A helical surface that mixes acids, bases and greasy side chains poses a chemical problem: a binder must cover the nonpolar patches while finding partners for the charges it shields from water. Our target, 50S ribosomal protein L29 from Chloroflexota, presents such a surface, and our binder is an antibody Fv. All structures and binding effects here are computed, not measured.

Target sequence: MVSIELNEEECMTLKYLLENCLADLRMEIIQTDSIDYKTMLKKRKAVLLKLQKSIMTTGEQTERIIE

Starting design: VH: QVQLVQSGAEVKKPGSSVKVSCKASGGSIRSLVISWVRQAPGQGLEWMGGIIPLFGATNYAQKFQGRVTITADESTSTAYMELSSLRSEDTAVYYCARALPEIVSPANPLDVWGQGTLVTVSS VL: AIRMTQSPSSVSASVGDRVTITCRASQGIDDYLAWYQQKPGRAPKLLISTASTLQSGVPSRFSGGGSGRGFTLTISSLQLEDFATYYCQQTGFKLATFGQGTKVEIK

Co-folded model of the target and the binder:
Amino acid sequence: MVSIELNEEECMTLKYLLENCLADLRMEIIQTDSIDYKTMLKKRKAVLLKLQKSIMTTGEQTERIIE
Amino acid sequence: QVQLVQSGAEVKKPGSSVKVSCKASGGSIRSLVISWVRQAPGQGLEWMGGIIPLFGATNYAQKFQGRVTITADESTSTAYMELSSLRSEDTAVYYCARALPEIVSPANPLDVWGQGTLVTVSS
Amino acid sequence: AIRMTQSPSSVSASVGDRVTITCRASQGIDDYLAWYQQKPGRAPKLLISTASTLQSGVPSRFSGGGSGRGFTLTISSLQLEDFATYYCQQTGFKLATFGQGTKVEIK
Repeated sequence: MVSIELNEEECMTLKYLLENCLADLRMEIIQTDSIDYKTMLKKRKAVLLKLQKSIMTTGEQTERIIE
Repeated sequence: QVQLVQSGAEVKKPGSSVKVSCKASGGSIRSLVISWVRQAPGQGLEWMGGIIPLFGATNYAQKFQGRVTITADESTSTAYMELSSLRSEDTAVYYCARALPEIVSPANPLDVWGQGTLVTVSS
Repeated sequence: AIRMTQSPSSVSASVGDRVTITCRASQGIDDYLAWYQQKPGRAPKLLISTASTLQSGVPSRFSGGGSGRGFTLTISSLQLEDFATYYCQQTGFKLATFGQGTKVEIK
């Protein structure tokens, strides 16, 4: 298990990088005909989605507590 | 709560430019993602583009590429949309809106909207 | 670019009716779709994100469904305040696209 601390700007930067990459990947998966290559892209997408959900959940929980 | 307040209605001649402002309150524009959407009279919604002010990163719909410039000024907490080479078909209400914050992308759904700015282009 | 086509263009309905609006994408977009309600002279209001996630404060009579290319917005029992125009929006890509709208009118 690895954990990191992010300030607000670092968190927003990471969210931007993740979504930018995922948006490109979503289009690439649609446009790819090769089943083997598409499968590899979907595995990469799954890992990136897990990371995105982790950072969204952390930020959401923190904001609710600070209320 | 974030609120977006836009500049007032404008009347413009063909060939000129318009710059609509969108002031954010209840938070810094630096932490927002802003998109611009227009609606011609009796017509549907048309996404124009958006900005992530933290990075100065912009995305523009292909239809407006080359005519639209979206900017942000952190010191005044204000985003701007400038549309050049105006034509009569550019007559519309122009909205700014905040994209949902969990995802940093101007293409994300828009949950907070400005009141709209009517821009009329006539000779 | 991903095109979004709504149907019908308009629907006439009475209070209490079940109304279903369809939105189709020109290519698969998974569940990256939002729905908006707009009343005349007012800014749009976000109802649903990610095809089926109801936004805070939106009545439970609104529901969204579908994935891939075909999506629906359903109003289970139409109320007076629901007479409006509804738009879908594809999301999850770098550029957004709206459908052309569906007007829900009183019969």

Numbering runs sequentially along each chain, without an antibody scheme. Binder residues are marked heavy or light; unmarked residues belong to the target. Each variant is compared with its parent, the best design so far.

We begin with light F93L and K94H. Light Phe93 rests against Arg26, Met27 and Ile30, while light Lys94 hydrogen-bonds to Asn20 and forms a salt bridge with Asp24. The pair is expected to weaken the complex. Leucine misses Ile30, and histidine offers Asp24 a hydrogen bond in place of the salt bridge. Either loss could matter.

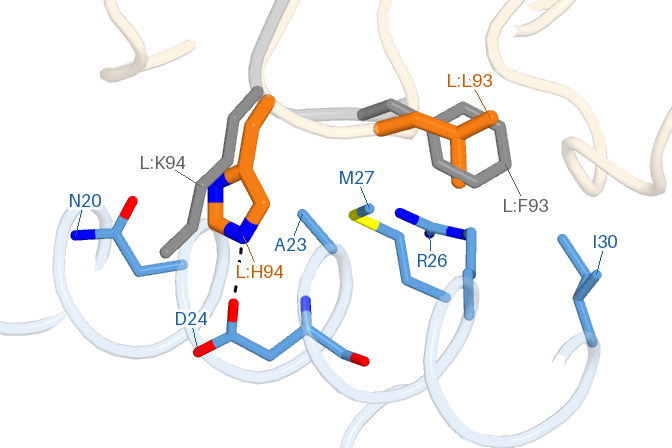
Light F93L and K94H near Asn20, Asp24 and Ile30, with old side chains gray, new ones orange and target residues blue. Only one of the repeated predictions is pictured each time, with dashes for its possible hydrogen bonds; some don't hold up in repeat predictions, and the text doesn't count them.

The next variant combines light F93L and K94H with heavy S31K, at a serine that only grazes Glu8 and Met12. Adding these should make binding weaker. The new lysine forms a salt bridge with Glu8, but apparently cannot offset the same losses at Ile30 and Asp24.

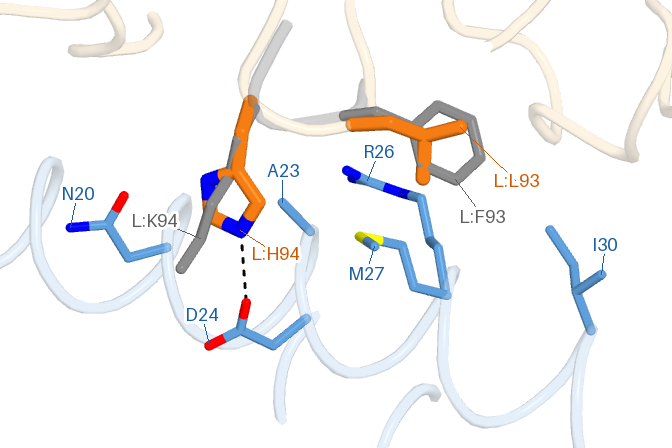
Light F93L and K94H beside Asp24, Met27 and Ile30.

Now take just heavy S31K and light F93L, changing the serine near Glu8 and the ring that reaches Ile30. The predicted verdict is detrimental. The Glu8 bridge forms and light Lys94 stays, yet Ile30 is again uncovered, so suspicion falls on the leucine.

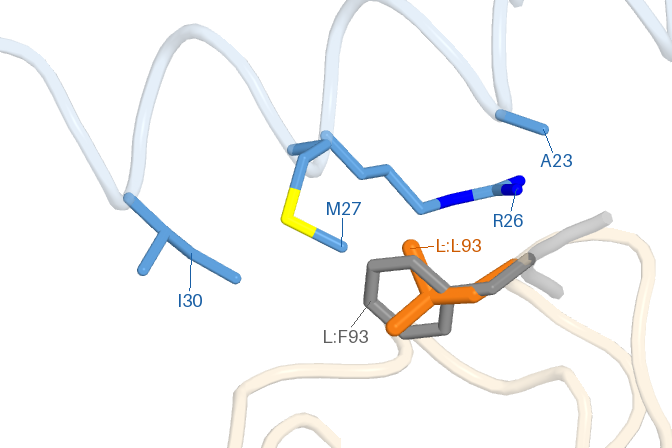
Light F93L among Ala23, Arg26, Met27 and Ile30.

Consider light A51V, K94R and A96S. Neither alanine has a steady target contact; the lysine engages Asn20 and Asp24. Modelled binding is about flat against the parent, which stays. Arginine keeps both polar interactions, suggesting that either long cation can serve, and the other new residues find no lasting partner.

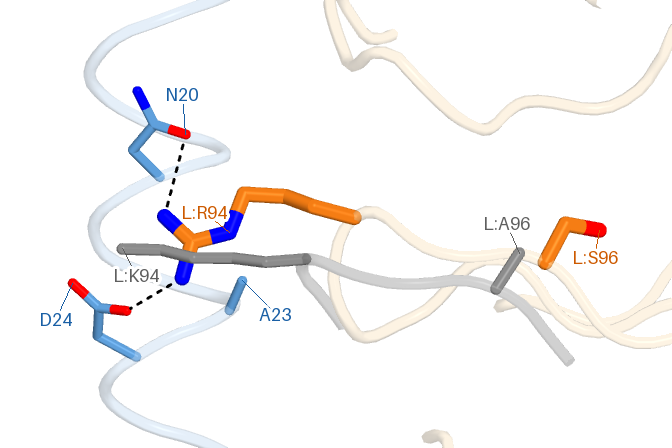
Light K94R and A96S, with Asn20, Ala23 and Asp24.

Next come heavy P101V, light Q27N and light F93Q. The proline has no steady contact, the glutamine brushes Met27 and Ile30, and the phenylalanine covers both, along with Arg26. After these swaps, the binder is predicted to hold on far more loosely. No reliable pose emerges, so contacts cannot explain why, though a polar amide plausibly suits that greasy patch poorly.

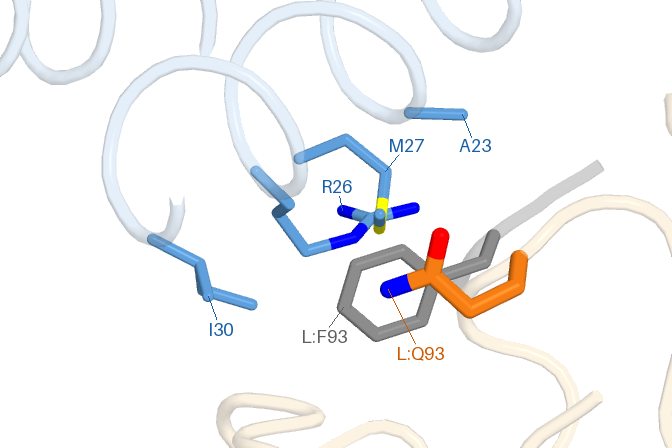
Light F93Q, with Arg26, Met27 and Ile30.

Turn to heavy S31K, V33T and P109A. The serine skims Glu8 and Met12, the valine skims Met12, and the proline has no steady partner. This set is expected to strengthen the complex, and it becomes the parent. Heavy Lys31 lies against Glu8 and forms a salt bridge, while the other swaps add no contacts. The bridge is the likeliest contributor, but no variant isolates it.

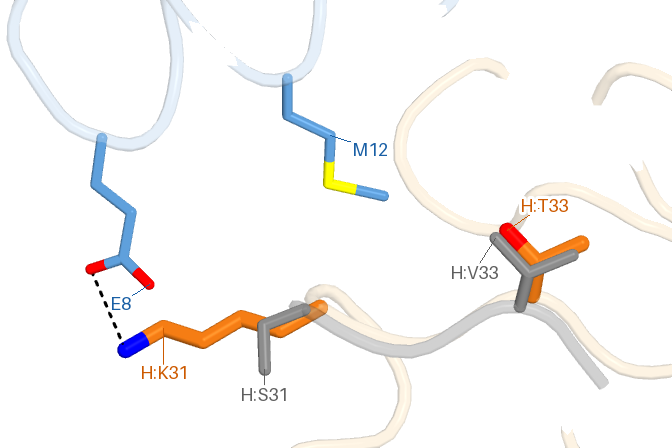
Heavy S31K and V33T beside Glu8 and Met12.

From this parent we examine heavy K31S, heavy I103E and light G92Q. The lysine pairs with Glu8, the isoleucine touches Glu19, Gln52 and Met56, and the glycine's backbone hydrogen-bonds to Arg26. These swaps should make binding much weaker. The pose is too uncertain to interpret, but removing a salt bridge and placing an acid near Glu19 are both plausible costs.

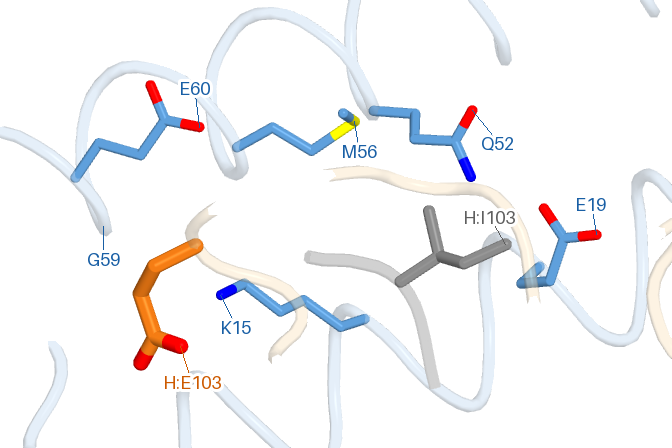
Heavy I103E laid onto the parent's pose, near Glu19, Gln52 and Met56.

Another variant carries heavy I52T, heavy S105K and light Y32F. The isoleucine meets Tyr16, the serine grazes Glu19, and the tyrosine lies against Arg26 and hydrogen-bonds to it. The computed verdict is strongly detrimental. Each replacement touches the same neighbour, but phenylalanine lacks the hydroxyl for that bond. This may contribute, as may packing lost elsewhere at Glu8, Gln52 and Met56.

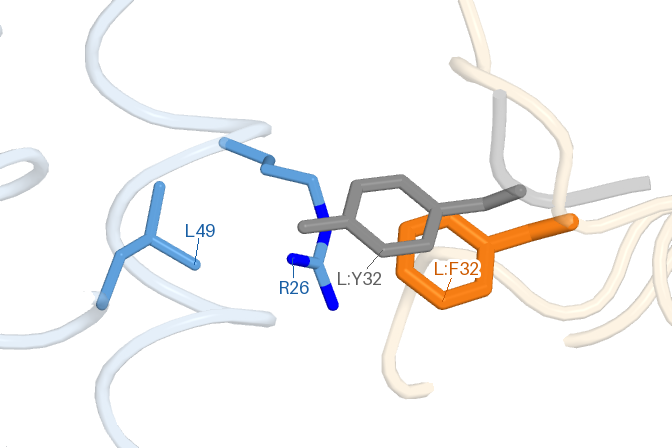
Light Y32F beside Arg26 and Leu49.

Now combine heavy R30H, light G92A and light F93L. The arginine bridges to Glu9, the glycine bonds to Arg26, and the phenylalanine spans Arg26, Met27 and Ile30. Predicted binding is down against the parent. Alanine preserves the backbone bond, so the missing Glu9 bridge and Ile30 contact are likelier causes.

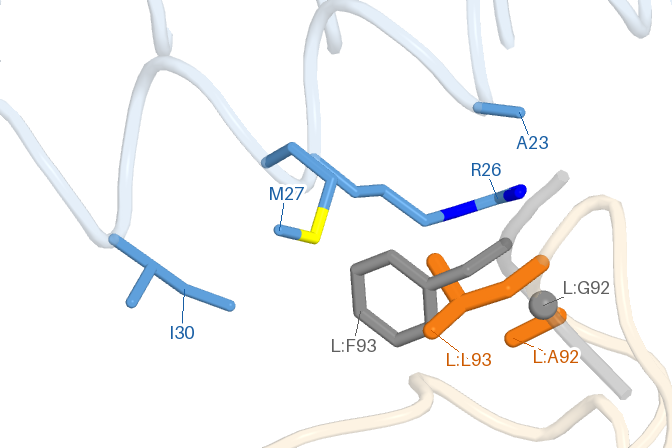
Light F93L and G92A near Arg26, Met27 and Ile30.

Heavy P101F and light Y32F change a proline that brushes Lys15 and the tyrosine bonded to Arg26. After them, the modelled binder holds on far more loosely. The pose shifts, heavy Phe101 finds no steady partner, and the hydroxyl's bond disappears. Losing proline may also reshape heavy CDR3, so we cannot apportion the blame.

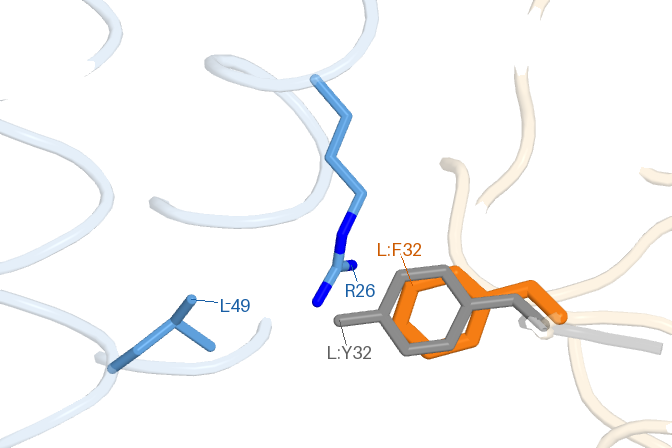
Light Y32F, with Arg26 and Leu49.

Heavy A57Y and E102Y replace an alanine at the edge of Tyr16 and a glutamate resting on Met56. They are expected to weaken the complex. Heavy Tyr57 settles against Tyr16, and heavy Tyr102 reaches Met56 and Glu60. These added contacts do not explain the result.

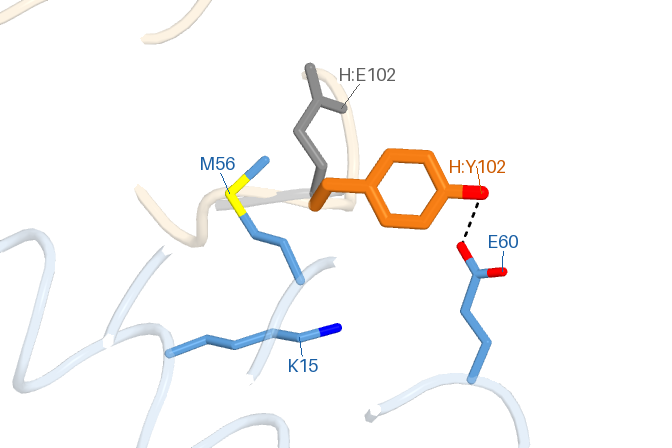
Heavy E102Y among Lys15, Met56 and Glu60.

Take heavy R30Y, heavy I103L and light Y32E. The arginine pairs with Glu9, the isoleucine touches Glu19, Gln52 and Met56, and the tyrosine bonds to Arg26. Together the swaps should make little difference to binding, and the parent stays. Light Glu32 gains a salt bridge with Arg26, while the Glu9 bridge goes and leucine misses Glu19. Gains and losses may cancel.

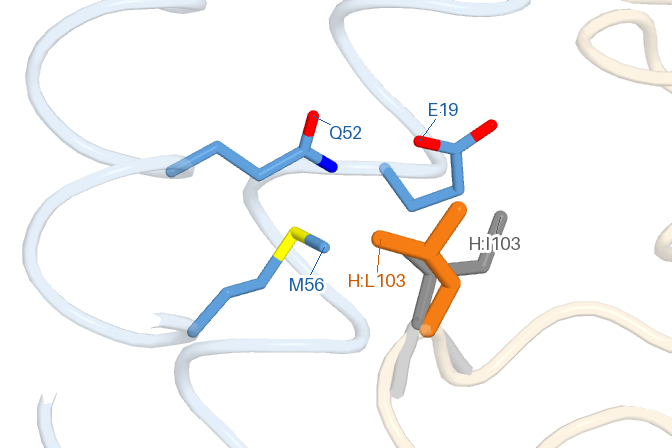
Heavy I103L near Glu19, Gln52 and Met56.

Next are heavy I103R and light L95V. The isoleucine sits against Glu19, Gln52 and Met56; the leucine has no steady contact. The predicted verdict is beneficial, and both swaps pass into the new parent. Heavy Arg103 gives up Gln52 and Met56 but forms a salt bridge with Glu19, which probably outweighs repulsion from nearby Arg26. Light Val95 stays off the target, though an indirect contribution is possible.

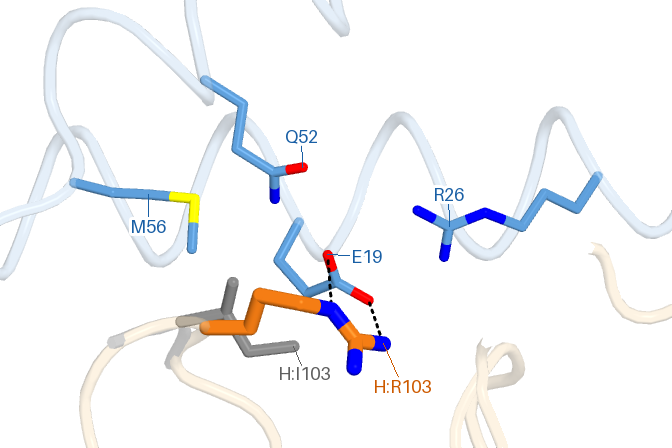
Heavy I103R among Glu19, Arg26, Gln52 and Met56.

Consider heavy V104D with light K94Y. The valine nestles among Met12, Lys15 and Tyr16, and the lysine engages Asn20 and Asp24. Computed binding is sharply down against the parent. Aspartate retains only Tyr16, and although both new residues make hydrogen bonds, the salt bridges to Asp24 and, elsewhere, Glu9 vanish. Stripping water from an acid in a largely nonpolar niche probably adds to the cost.

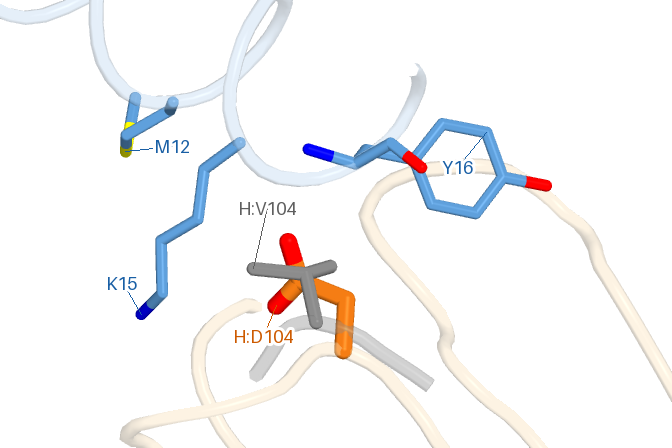
Heavy V104D beside Met12, Lys15 and Tyr16.

Now try heavy L54I, heavy R103I and light K94R. The leucine touches Glu9 and Met12, the arginine pairs with Glu19, and the lysine engages Asn20 and Asp24. After these swaps, the binder is predicted to hold on much more loosely. Heavy Ile54 and light Arg94 keep their predecessors' partners, which points to the lost Glu19 bridge without proving it responsible.

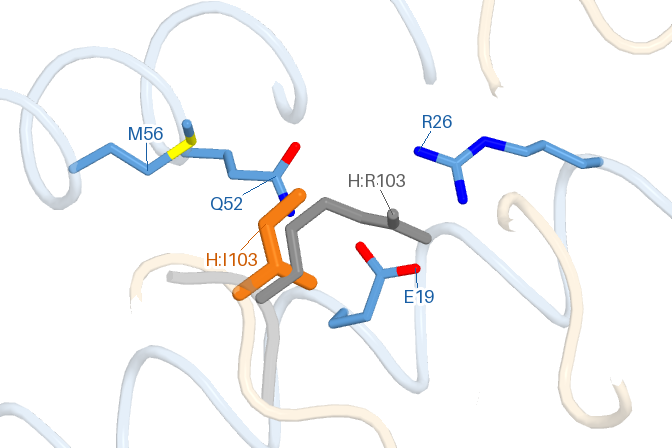
Heavy R103I near Glu19, Arg26, Gln52 and Met56.

Heavy V104E and light G92Y alter the valine among Met12, Lys15 and Tyr16 and the glycine bonded to Arg26. They are expected to weaken the complex. Tyrosine keeps the backbone bond and adds a hydrogen bond to Lys45, but glutamate loses Met12. Again, an acid seems a poor substitute for this valine.

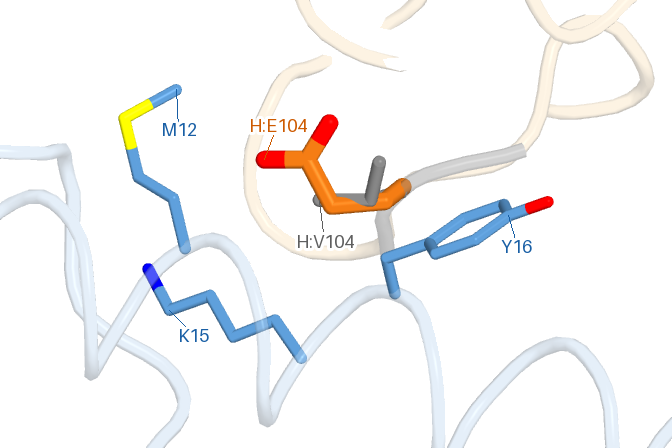
Heavy V104E among Met12, Lys15 and Tyr16.

Take heavy L54P, heavy S105N and light F93I. The leucine contacts Glu9 and Met12, the serine grazes Glu19, and the phenylalanine covers Arg26, Met27 and Ile30. Adding these should make binding weaker. Asparagine gains a hydrogen bond to Glu19, but proline keeps only Met12 and isoleucine only Met27. The lost packing probably outweighs the new bond.

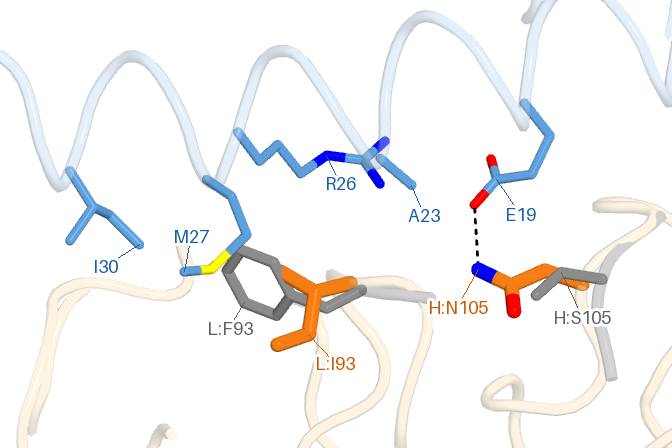
Light F93I and heavy S105N, with Glu19, Arg26, Met27 and Ile30.

The best design overall carries heavy S31K, V33T, I103R and P109A, plus light L95V. It is predicted to bind far better than the start, with moderate confidence in the modelled interface.

Final design: VH: QVQLVQSGAEVKKPGSSVKVSCKASGGSIRKLTISWVRQAPGQGLEWMGGIIPLFGATNYAQKFQGRVTITADESTSTAYMELSSLRSEDTAVYYCARALPERVSPANALDVWGQGTLVTVSS VL: AIRMTQSPSSVSASVGDRVTITCRASQGIDDYLAWYQQKPGRAPKLLISTASTLQSGVPSRFSGGGSGRGFTLTISSLQLEDFATYYCQQTGFKVATFGQGTKVEIK

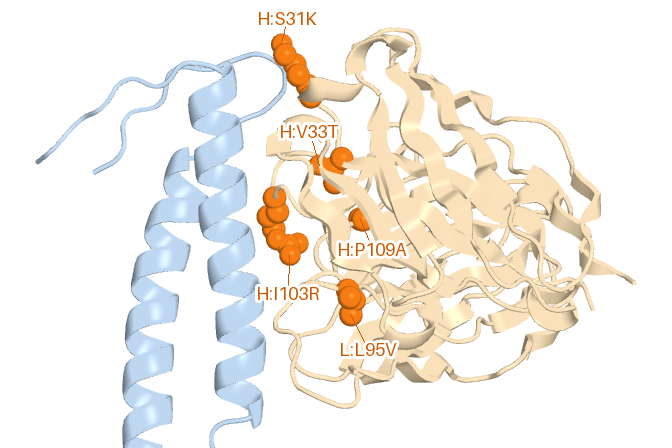
The whole final complex, with the target pale blue, the binder pale orange and side chains that differ from the start as orange spheres.

What does this target want? The predictions favor cations facing its acids: heavy Lys31 at Glu8, heavy Arg30 at Glu9, heavy Arg103 at Glu19, and light Lys94, or perhaps arginine, at Asp24. Its bases are met by light Asp30 at Lys45, and by light Tyr32 and the backbone of light Gly92 at Arg26. Between the charges, the predictions favor nonpolar cover: heavy Val104 among Met12, Lys15 and Tyr16, heavy Ile52, Leu54 and Phe55 along the same stretch, and the ring of light Phe93 across Arg26, Met27 and Ile30.

They disfavor acids at heavy 103 or 104, smaller side chains at light 93, loss of the charge at light 94, and phenylalanine at light 32, where a polar partner for Arg26 seems preferred. Because every variant combines swaps, each preference is an inference. Taken together, they favor pairing the target's acids while preserving the existing nonpolar fit, over adding contacts for their own sake.